# Editing a nanobody against a Trichinella CDGSH protein

The surface covered by this nanobody lay on CDGSH iron-sulfur domain-containing protein 1 from Trichinella, where strands bearing hydrophobic side chains and lysines ran beside a loop and a short helix bearing aspartates.

Target sequence: MPTFMDIARDFFIFVVGTCTGYLISKSTELGSKKEQLVNLSIEKESAKIVHSVDIEDIGELKAYCRCWRSKSFPFCDGSHTDHNINTGDNVGPLIVKRSP

Starting nanobody: DVQLVESGGGLVQAGGSLGLSCAASGTVSSFNIMGWYRQAPGKQREMVATSYDARTTEYADSAKGRFTISRDNAKNTVYLQMNSLKPEDTAVYYCNYYDLAGGPNVEQYWGQGTQVTVSS

Here is the predicted structure of the unmutated complex.
């Protein structure tokens, strides 16, 4: 026959384990959500980021950022290189150029 | 200001090979695009090969499989190896340099050109 102390101990262990598992699950979920963001820091006050360029303003060639790390966003500043080195990624700019 | 000096042009028989080089000097930057264009008489200048960096290249369809662009960033020099040359490859070949360090302000520079003539 289990004693009252045996039942109380088992109940306490179950409650602690359930709470611990819940907290671990919430921490994992929060970390996963942050890792899904593409834009970490650029103009976060805006509901979404949209840039437009008139074709006439391209000139002969422009390079646009595709890594979301450029300090001159939306223009490429070479930041994709450090990103690739640090993460093993293969991101490069979008090149828009006038054809002869 | 960037100055580009091409070398290696000349006369070669069809089926032959020729190597071009282009050295950039002056206010060069590590964030640049170099490439080769050509212009035959009466035709528009066309891209032949572009080096976006030491390992990333683009070729015109007419050059694929025959031409190889390479670059030496320490010397700020780009090379074009041209094999299996055809009379249709006869043109003035121009080195091209885009300086991307200015972000939205991309500066473009051209060399003086080097003549490549492929005899039949």
């Amino acid at each position: 026959m289990p004693t009252f102390m045996d039942i109380a101990r088992d109940f306490f262990i179950f409650v602690v384990g359930t709470c611990t598992g819940y907290l671990i699950s919430k921490s994992t979920e929060l970390g996963s959500k942050k890792e899904q963001l593409v834009n970490l820091s650029i103009e976060k006050e805006s509901a979404k980021i949209v840039h437009s360029v008139d074709i006439e303003d391209i000139g002969e060639l422009k390079a646009y950022c595709r890594c979301w790390r450029s300090k001159s966003f939306p223009f490429c500043d070479g930041s994709h290189t450090d990103h690739n080195i640090n993460t093993g990624d293969n991101v490069g700019p979008l090149i828009v150029k006038r054809s002869p | 200001d960037v100055q580009l000096v091409e070398s290696g042009g000349g006369l070669v028989q069809a089926g032959g090979s020729l190597g071009l080089s282009c050295a950039a000097s002056g206010t060069v930057s590590s964030f640049n695009i170099m490439g080769w264009y050509r212009q035959a008489p009466g035709k528009q200048r066309e891209m032949v090969a572009t080096s976006y960096d030491a390992r990333t290249t683009e070729y015109a369809d007419s050059a694929k499989g025959r031409f190889t662009i390479s670059r030496d960033n320490a010397k700020n020099t780009v090379y074009l190896q041209m094999n299996s040359l055809k009379p249709e490859d006869t043109a003035v070949y121009y080195c091209n340099y885009y300086d991307l360090a200015g972000g939205p302000n991309v500066e473009q520079y051209w060399g003086q050109g080097t003549q490549v003539t492929v005899s039949s």

All structures and binding effects here were computed, and none was measured experimentally. Numbering is sequential along each chain, not by an antibody scheme. Every edit was made in the binder, on the current lead, which at first was the starting design.

## 1. Positions 31, 52 and 104

The variant had isoleucine in place of Phe31 (CDR1), phenylalanine in place of Tyr52 (CDR2) and isoleucine in place of Pro104 (CDR3). Phe31 had covered target Cys76 through Gly78, Tyr52 had met target Ile95, and Pro104 had engaged target Lys62 and Phe75. The predicted complex was far looser than with the current lead. No reliable placement emerged, leaving the cause open.

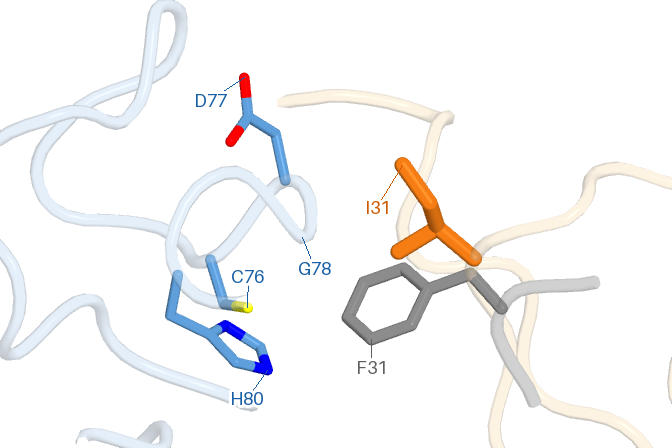
Isoleucine (orange) in place of Phe31 (gray), with target Cys76, Asp77, Gly78 and His80 in blue. The close-ups each come from a single predicted structure, whose polar contacts are dashed; the text goes by what most predictions agree on, which may be fewer bonds.

## 2. Positions 98 and 103

CDR3 received aspartate in place of Tyr98, which had rested on target Leu61, and serine in place of Gly103, which had grazed target Phe75 and Cys76. This variant was predicted to be a much weaker binder. Its position was uncertain, though a charge beside leucine may have been costly.

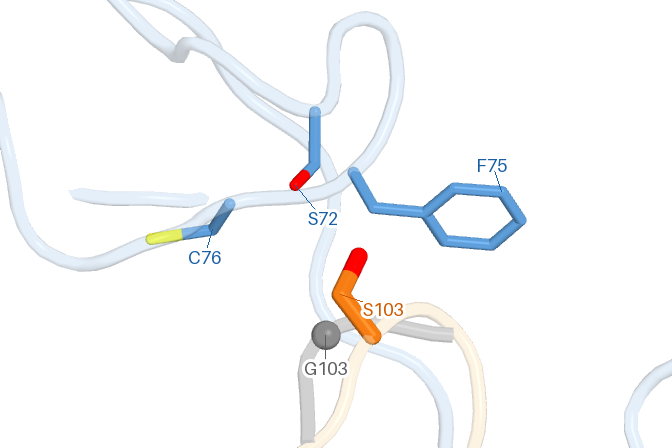
Serine in place of Gly103, overlaid on the earlier pose near target Ser72, Phe75 and Cys76.

## 3. Positions 98 and 100

The edits were tryptophan in place of Tyr98 and valine in place of Leu100, where CDR3 had touched target Leu61 and Ala63, respectively. With them, the modelled hold on the target tightened, and this variant became the current lead.

Trp98 spanned target Glu60 and Leu61, while Val100 stayed on Ala63. Binder Phe31 traded target Cys76 through Gly78 for His80 and Pro93, and binder Ile33 gained target Ile95. A broader ring paired with a shorter aliphatic side chain may have seated the binder better on the strands.

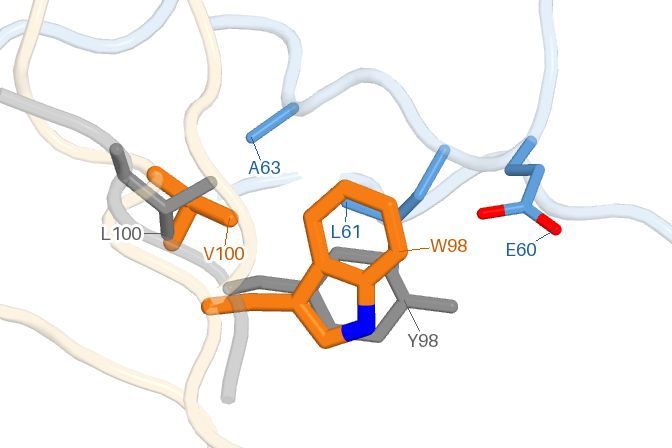
Tryptophan in place of Tyr98 and valine in place of Leu100, with target Glu60, Leu61 and Ala63.

## 4. Positions 30 and 104

This variant carried arginine in place of Ser30, a CDR1 residue that had brushed target Gly78, and glutamate in place of Pro104, which had engaged target Lys62 and Phe75. What the pair produced was tighter predicted binding, and both edits entered the current lead.

Arg30 formed a salt bridge with Asp82 on the target helix. Glu104 kept the backbone hydrogen bond to Lys62 and the contact with Phe75. The new charge pair was a plausible contributor, although neither edit was tested alone.

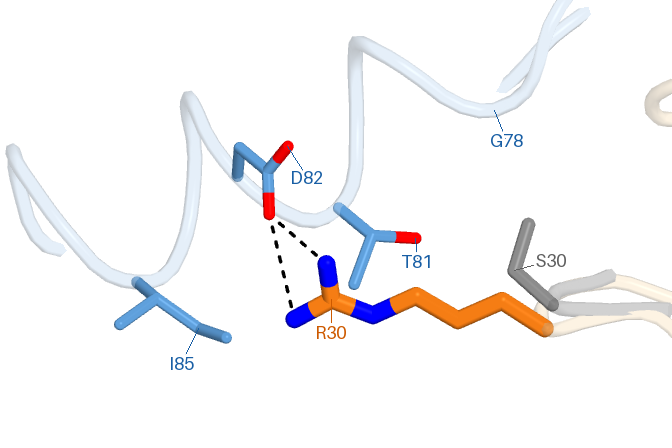
Arginine in place of Ser30, with target Gly78, Thr81, Asp82 and Ile85.

## 5. Positions 30, 52 and 100

Lysine in place of Arg30, histidine in place of Tyr52 and serine in place of Val100 changed the partners of target Asp82, Ile95 and Ala63, respectively. Under these edits, computed binding was far worse. No dependable pose was found; greater polarity may have suited the hydrophobic strand residues poorly.

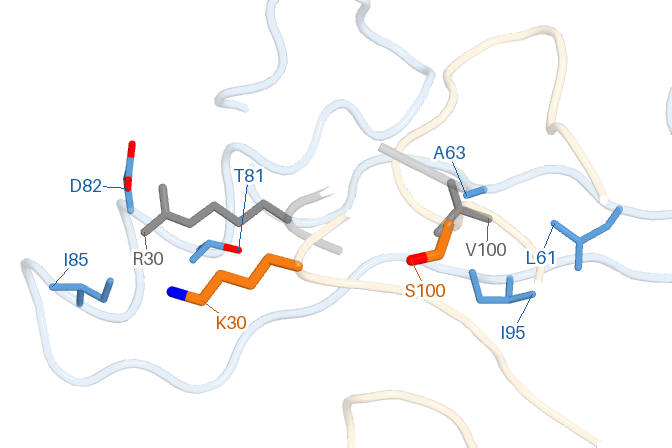
Lysine in place of Arg30 and serine in place of Val100, with target Leu61, Ala63, Asp82 and Ile95.

## 6. Positions 31 and 58

The binder took leucine in place of Phe31, which had lain against target His80 and Pro93, and glutamine in place of Glu58, the CDR2 salt-bridge partner of target Lys97. The resulting complex was predicted to be much looser. Its geometry was unresolved, but losing either the flat ring or the negative charge could have mattered.

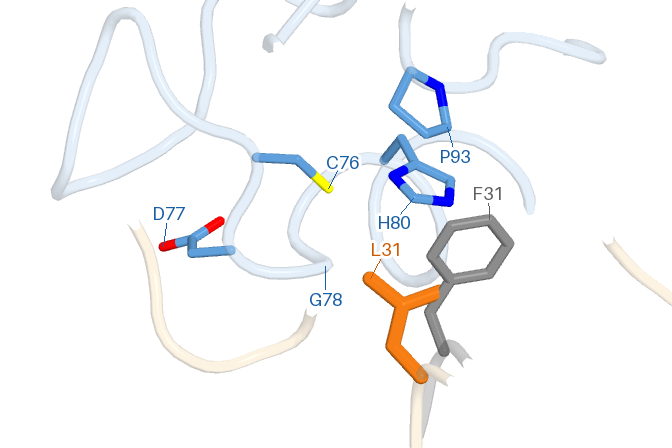
Leucine in place of Phe31, with target Cys76, His80 and Pro93.

## 7. Positions 31, 54 and 103

The edits were tyrosine in place of Phe31, glutamate in place of Ala54 and methionine in place of Gly103. Phe31 had touched target His80 and Pro93, Ala54 in CDR2 had lacked a steady partner, and Gly103 had shared a backbone hydrogen bond with target Cys76. The variant was a stronger binder in the predictions and became the current lead.

Tyr31 kept the ring's contacts and added Cys76. Glu54 found no steady partner, and Met103 lost the backbone bond, only skimming target Phe75. Elsewhere, Arg30 gained a hydrogen bond to target Ser79, the backbone of binder Gly102 bonded to target Ser72, and Val100 reached Cys76. The benefit may have come from a closer overall fit around the target loop.

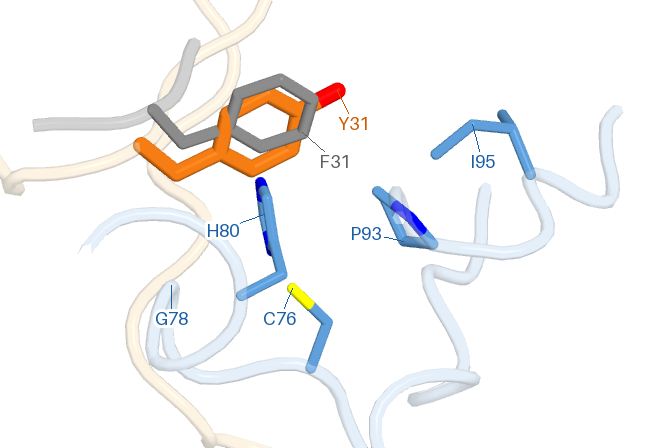
Tyrosine in place of Phe31, with target Cys76, His80 and Pro93.

## 8. Positions 30 and 33

CDR1 received threonine in place of Arg30 and valine in place of Ile33. Arg30 had formed salt bridges with target Asp77 and Asp82 and contacted Gly78 and Ser79, while Ile33 had touched target Leu61 and Ile95. With these edits, the predicted hold loosened greatly.

Thr30 retained only a hydrogen bond to the Asp77 backbone, and Val33 made no steady contact. Binder Asn105 also lost its hydrogen bond to target Lys62. Both replacements were probably too short, and new contacts elsewhere did not compensate.

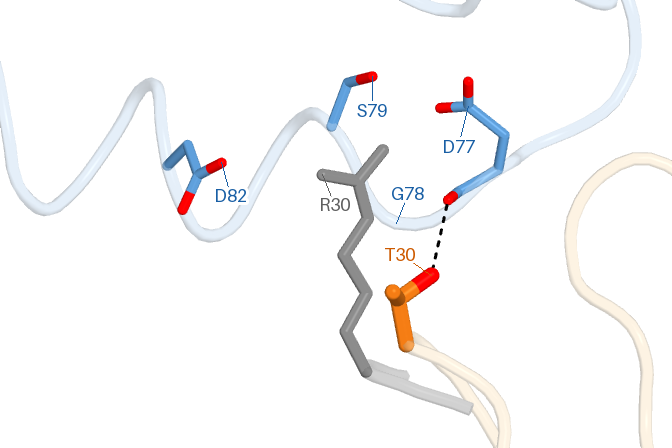
Threonine in place of Arg30, with target Asp77, Gly78, Ser79 and Asp82.

## 9. Positions 58 and 106

This variant had tyrosine in place of Glu58, the partner of target Lys97, and glutamine in place of Val106, a CDR3 contact of target Leu61. What they produced was much weaker computed binding. The binder could not be placed reliably; removing a charge pair and making a hydrophobic contact polar were both possible causes.

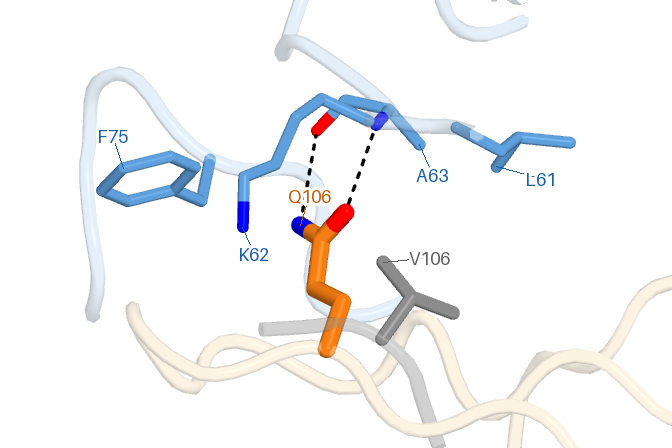
Glutamine in place of Val106, with target Leu61, Lys62, Ala63 and Phe75.

## 10. Positions 30, 98 and 100

Serine in place of Arg30, tyrosine in place of Trp98 and leucine in place of Val100 restored starting residues. On the target, Arg30 had held Asp77 and Asp82, Trp98 had covered Glu60 and Leu61, and Val100 had met Ala63 and Cys76. Under these edits, predicted binding was far worse.

Ser30 had no steady partner, Tyr98 kept only Leu61, and Leu100 only Ala63. The lost salt bridges and reduced packing offered a likely explanation.

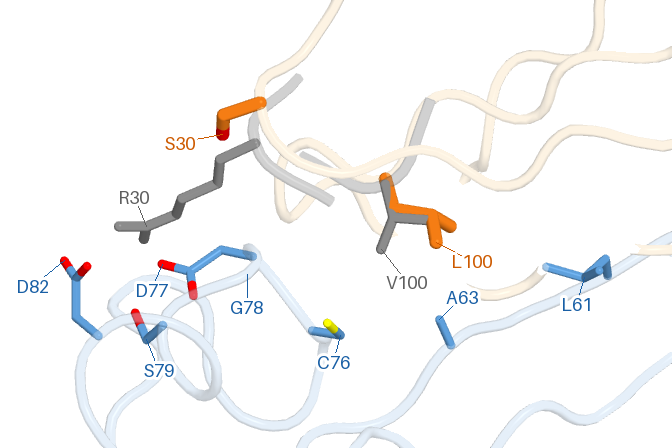
Serine in place of Arg30 and leucine in place of Val100, with target Ala63, Cys76, Asp77 and Asp82.

## 11. Positions 30, 52 and 101

The edits were lysine in place of Arg30, threonine in place of Tyr52 and tryptophan in place of Ala101. The old residues had, respectively, bridged the target aspartates, touched target Ile95 and grazed target Cys76 and Asp77. The modelled complex was far looser, with no trustworthy arrangement. Lysine kept the charge but perhaps could not match arginine's hydrogen bonding, and either size change could also have hurt.

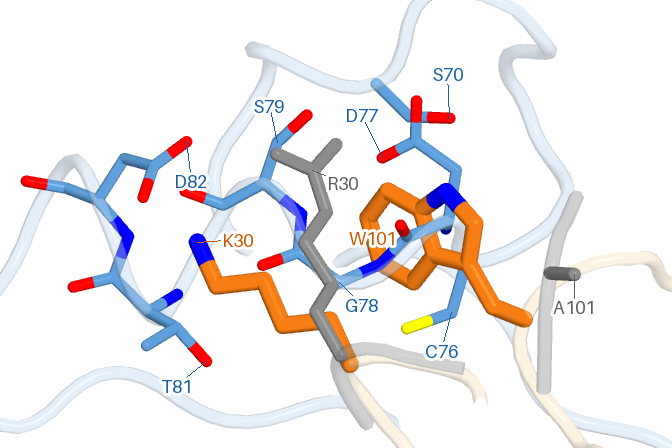
Lysine in place of Arg30 and tryptophan in place of Ala101, overlaid on the earlier pose near target Cys76, Asp77 and Asp82.

## 12. Positions 30 and 104

The binder took serine in place of Arg30, the partner of target Asp77 and Asp82, and leucine in place of Glu104, which had engaged target Lys62 and Phe75. It was predicted to be a much weaker binder. No clear pose emerged, although serine's inability to form salt bridges may have contributed.

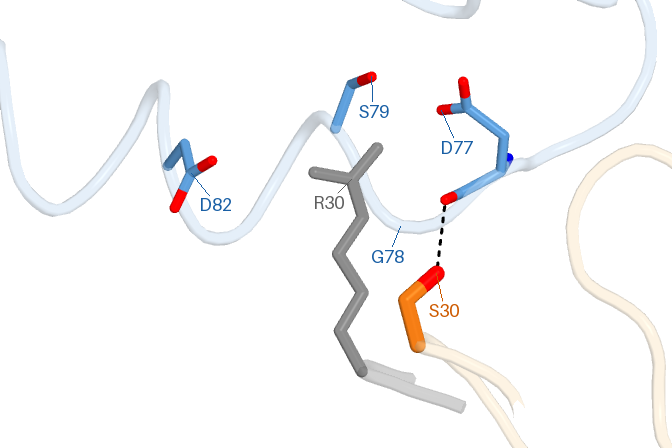
Serine in place of Arg30, with target Asp77, Gly78, Ser79 and Asp82.

## 13. Positions 31 and 104

This variant had phenylalanine in place of Tyr31, which had contacted target Cys76, His80 and Pro93, and proline in place of Glu104, beside target Lys62 and Phe75. With these edits, the computed hold loosened sharply.

Both positions kept their contacts, and Phe31 added target Ile95. Binder Ala101 gained target Asp77, but Arg30 lost its bond to target Ser79 and Val100 left Cys76. These modest shifts did not readily explain so large a drop.

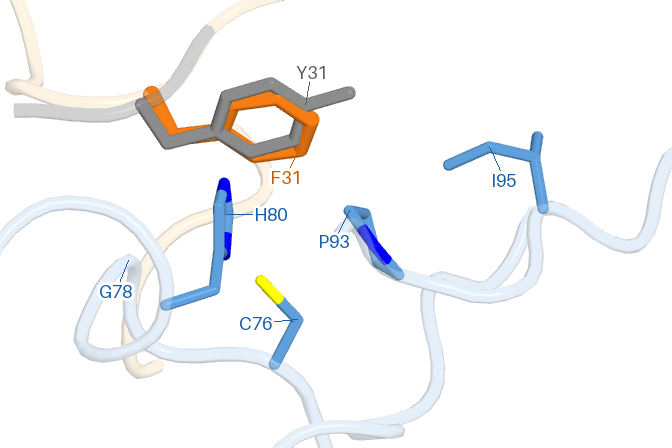
Phenylalanine in place of Tyr31, with target Cys76, His80, Pro93 and Ile95.

## 14. Positions 30 and 100

Alanine in place of Arg30 changed the partner of the target aspartates, and leucine in place of Val100 changed that of target Ala63 and Cys76. What the pair produced was far weaker predicted binding. Without a reliable pose, lost charge pairing and crowding by leucine remained conjectures.

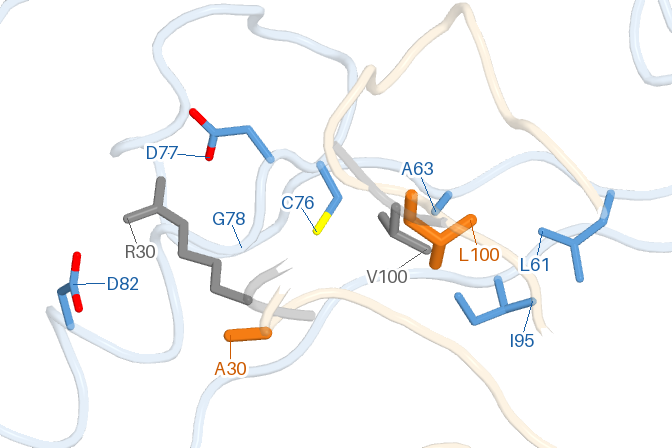
Alanine in place of Arg30 and leucine in place of Val100, overlaid on the earlier pose near target Ala63, Cys76, Asp77 and Asp82.

## 15. Positions 31 and 106

The edits were lysine in place of Tyr31, which had lain against target Cys76, His80 and Pro93, and glutamine in place of Val106, which had touched target Leu61. Under them, modelled binding was much worse. The placement was uncertain, but flexible polar side chains were probably poor substitutes at these packing sites.

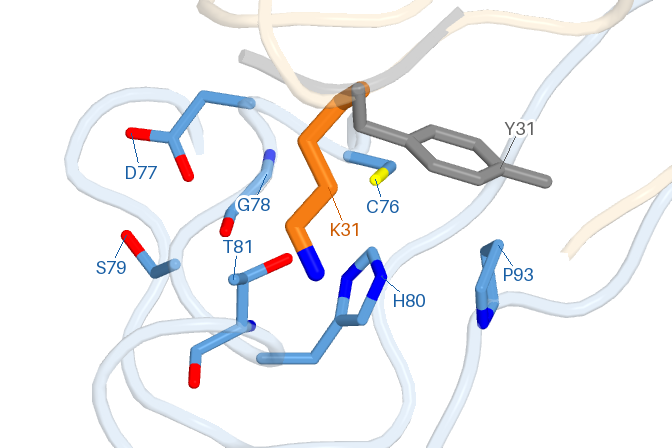
Lysine in place of Tyr31, overlaid on the earlier pose near target Cys76, His80 and Pro93.

## 16. Positions 33 and 100

The variant carried proline in place of Ile33, a contact of target Leu61 and Ile95, and isoleucine in place of Val100, a contact of target Ala63 and Cys76. The complex was expected to be far looser, and its geometry stayed unsettled. Proline may have distorted the backbone, or isoleucine may have overfilled a small space.

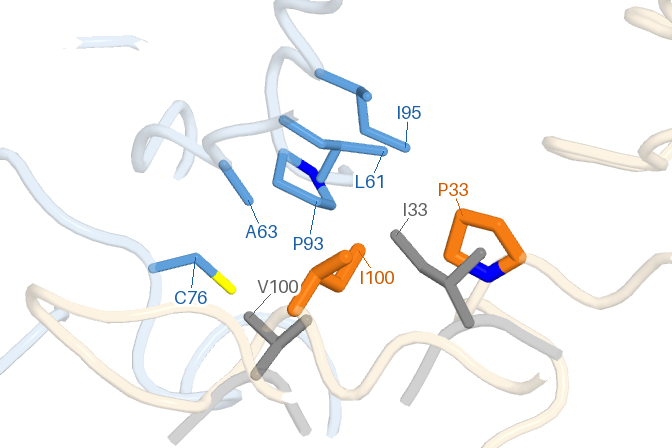
Proline in place of Ile33 and isoleucine in place of Val100, with target Leu61, Ala63, Cys76 and Ile95.

## 17. Positions 30, 33 and 102

The binder received tyrosine in place of Arg30, arginine in place of Ile33 and aspartate in place of Gly102. Arg30 had paired with the target aspartates, Ile33 had met target Leu61 and Ile95, and the Gly102 backbone had bonded to target Ser72 and Cys76. This variant was predicted to be a far weaker binder. No firm pose resulted; lost salt bridges, a charge on the hydrophobic patch or a strained CDR3 could each have contributed.

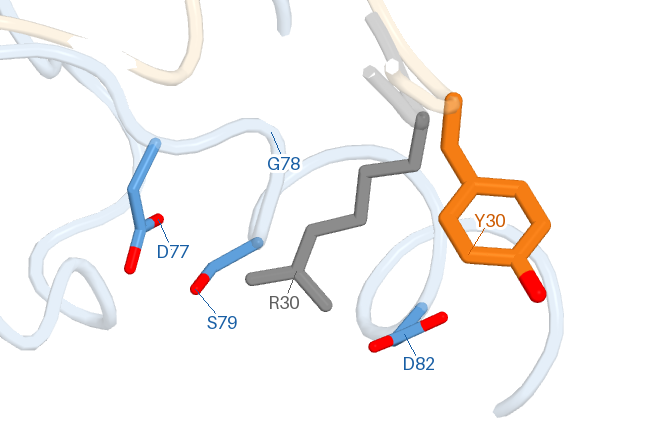
Tyrosine in place of Arg30, overlaid on the earlier pose near target Asp77, Gly78, Ser79 and Asp82.

## What the predictions favored

Variant 7 was the best overall, with far better predicted binding than the start and a moderately confident interface. It carried Arg30, Tyr31, Glu54, Trp98, Val100, Met103 and Glu104.

Final sequence: DVQLVESGGGLVQAGGSLGLSCAASGTVSRYNIMGWYRQAPGKQREMVATSYDERTTEYADSAKGRFTISRDNAKNTVYLQMNSLKPEDTAVYYCNYWDVAGMENVEQYWGQGTQVTVSS

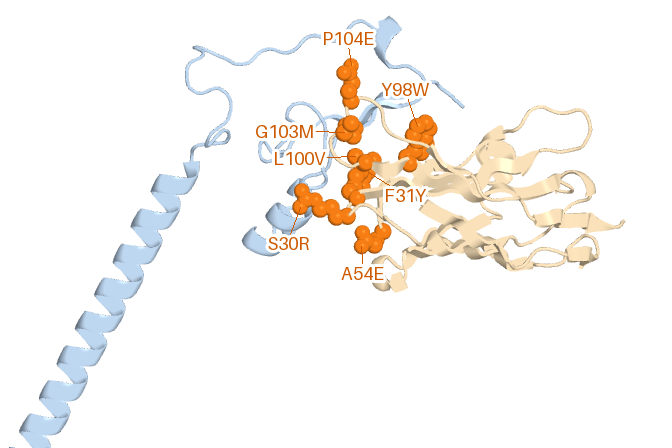
The whole final complex, with the target pale blue, the binder pale orange and side chains that differ from the start as orange spheres.

Because edits always came in groups, preferences at single positions remained inferences. Against the target's loop and helix, the predictions favored arginine at binder position 30, reaching Asp77, Ser79 and Asp82, and an aromatic ring at 31, tyrosine in the best design, against Cys76, His80 and Pro93.

Over the target's Leu61, Ala63 and Ile95, they favored hydrophobic packing from binder Ile33, Tyr52, a broad Trp98, a compact Val100 and Val106, with acidic Glu58 facing target Lys97. Binder Gly102 and Glu104 supplied backbone hydrogen bonds, Asn105 bonded to target Lys62, and framework Met47 rested on target Pro100. Glu54 and Met103 had no clear contact role.

The predictions disfavored combinations that replaced Arg30, even with lysine, removed the ring at 31 or the charge at 58, shortened Ile33, enlarged positions 100 to 102, or put polar side chains against the hydrophobic strands.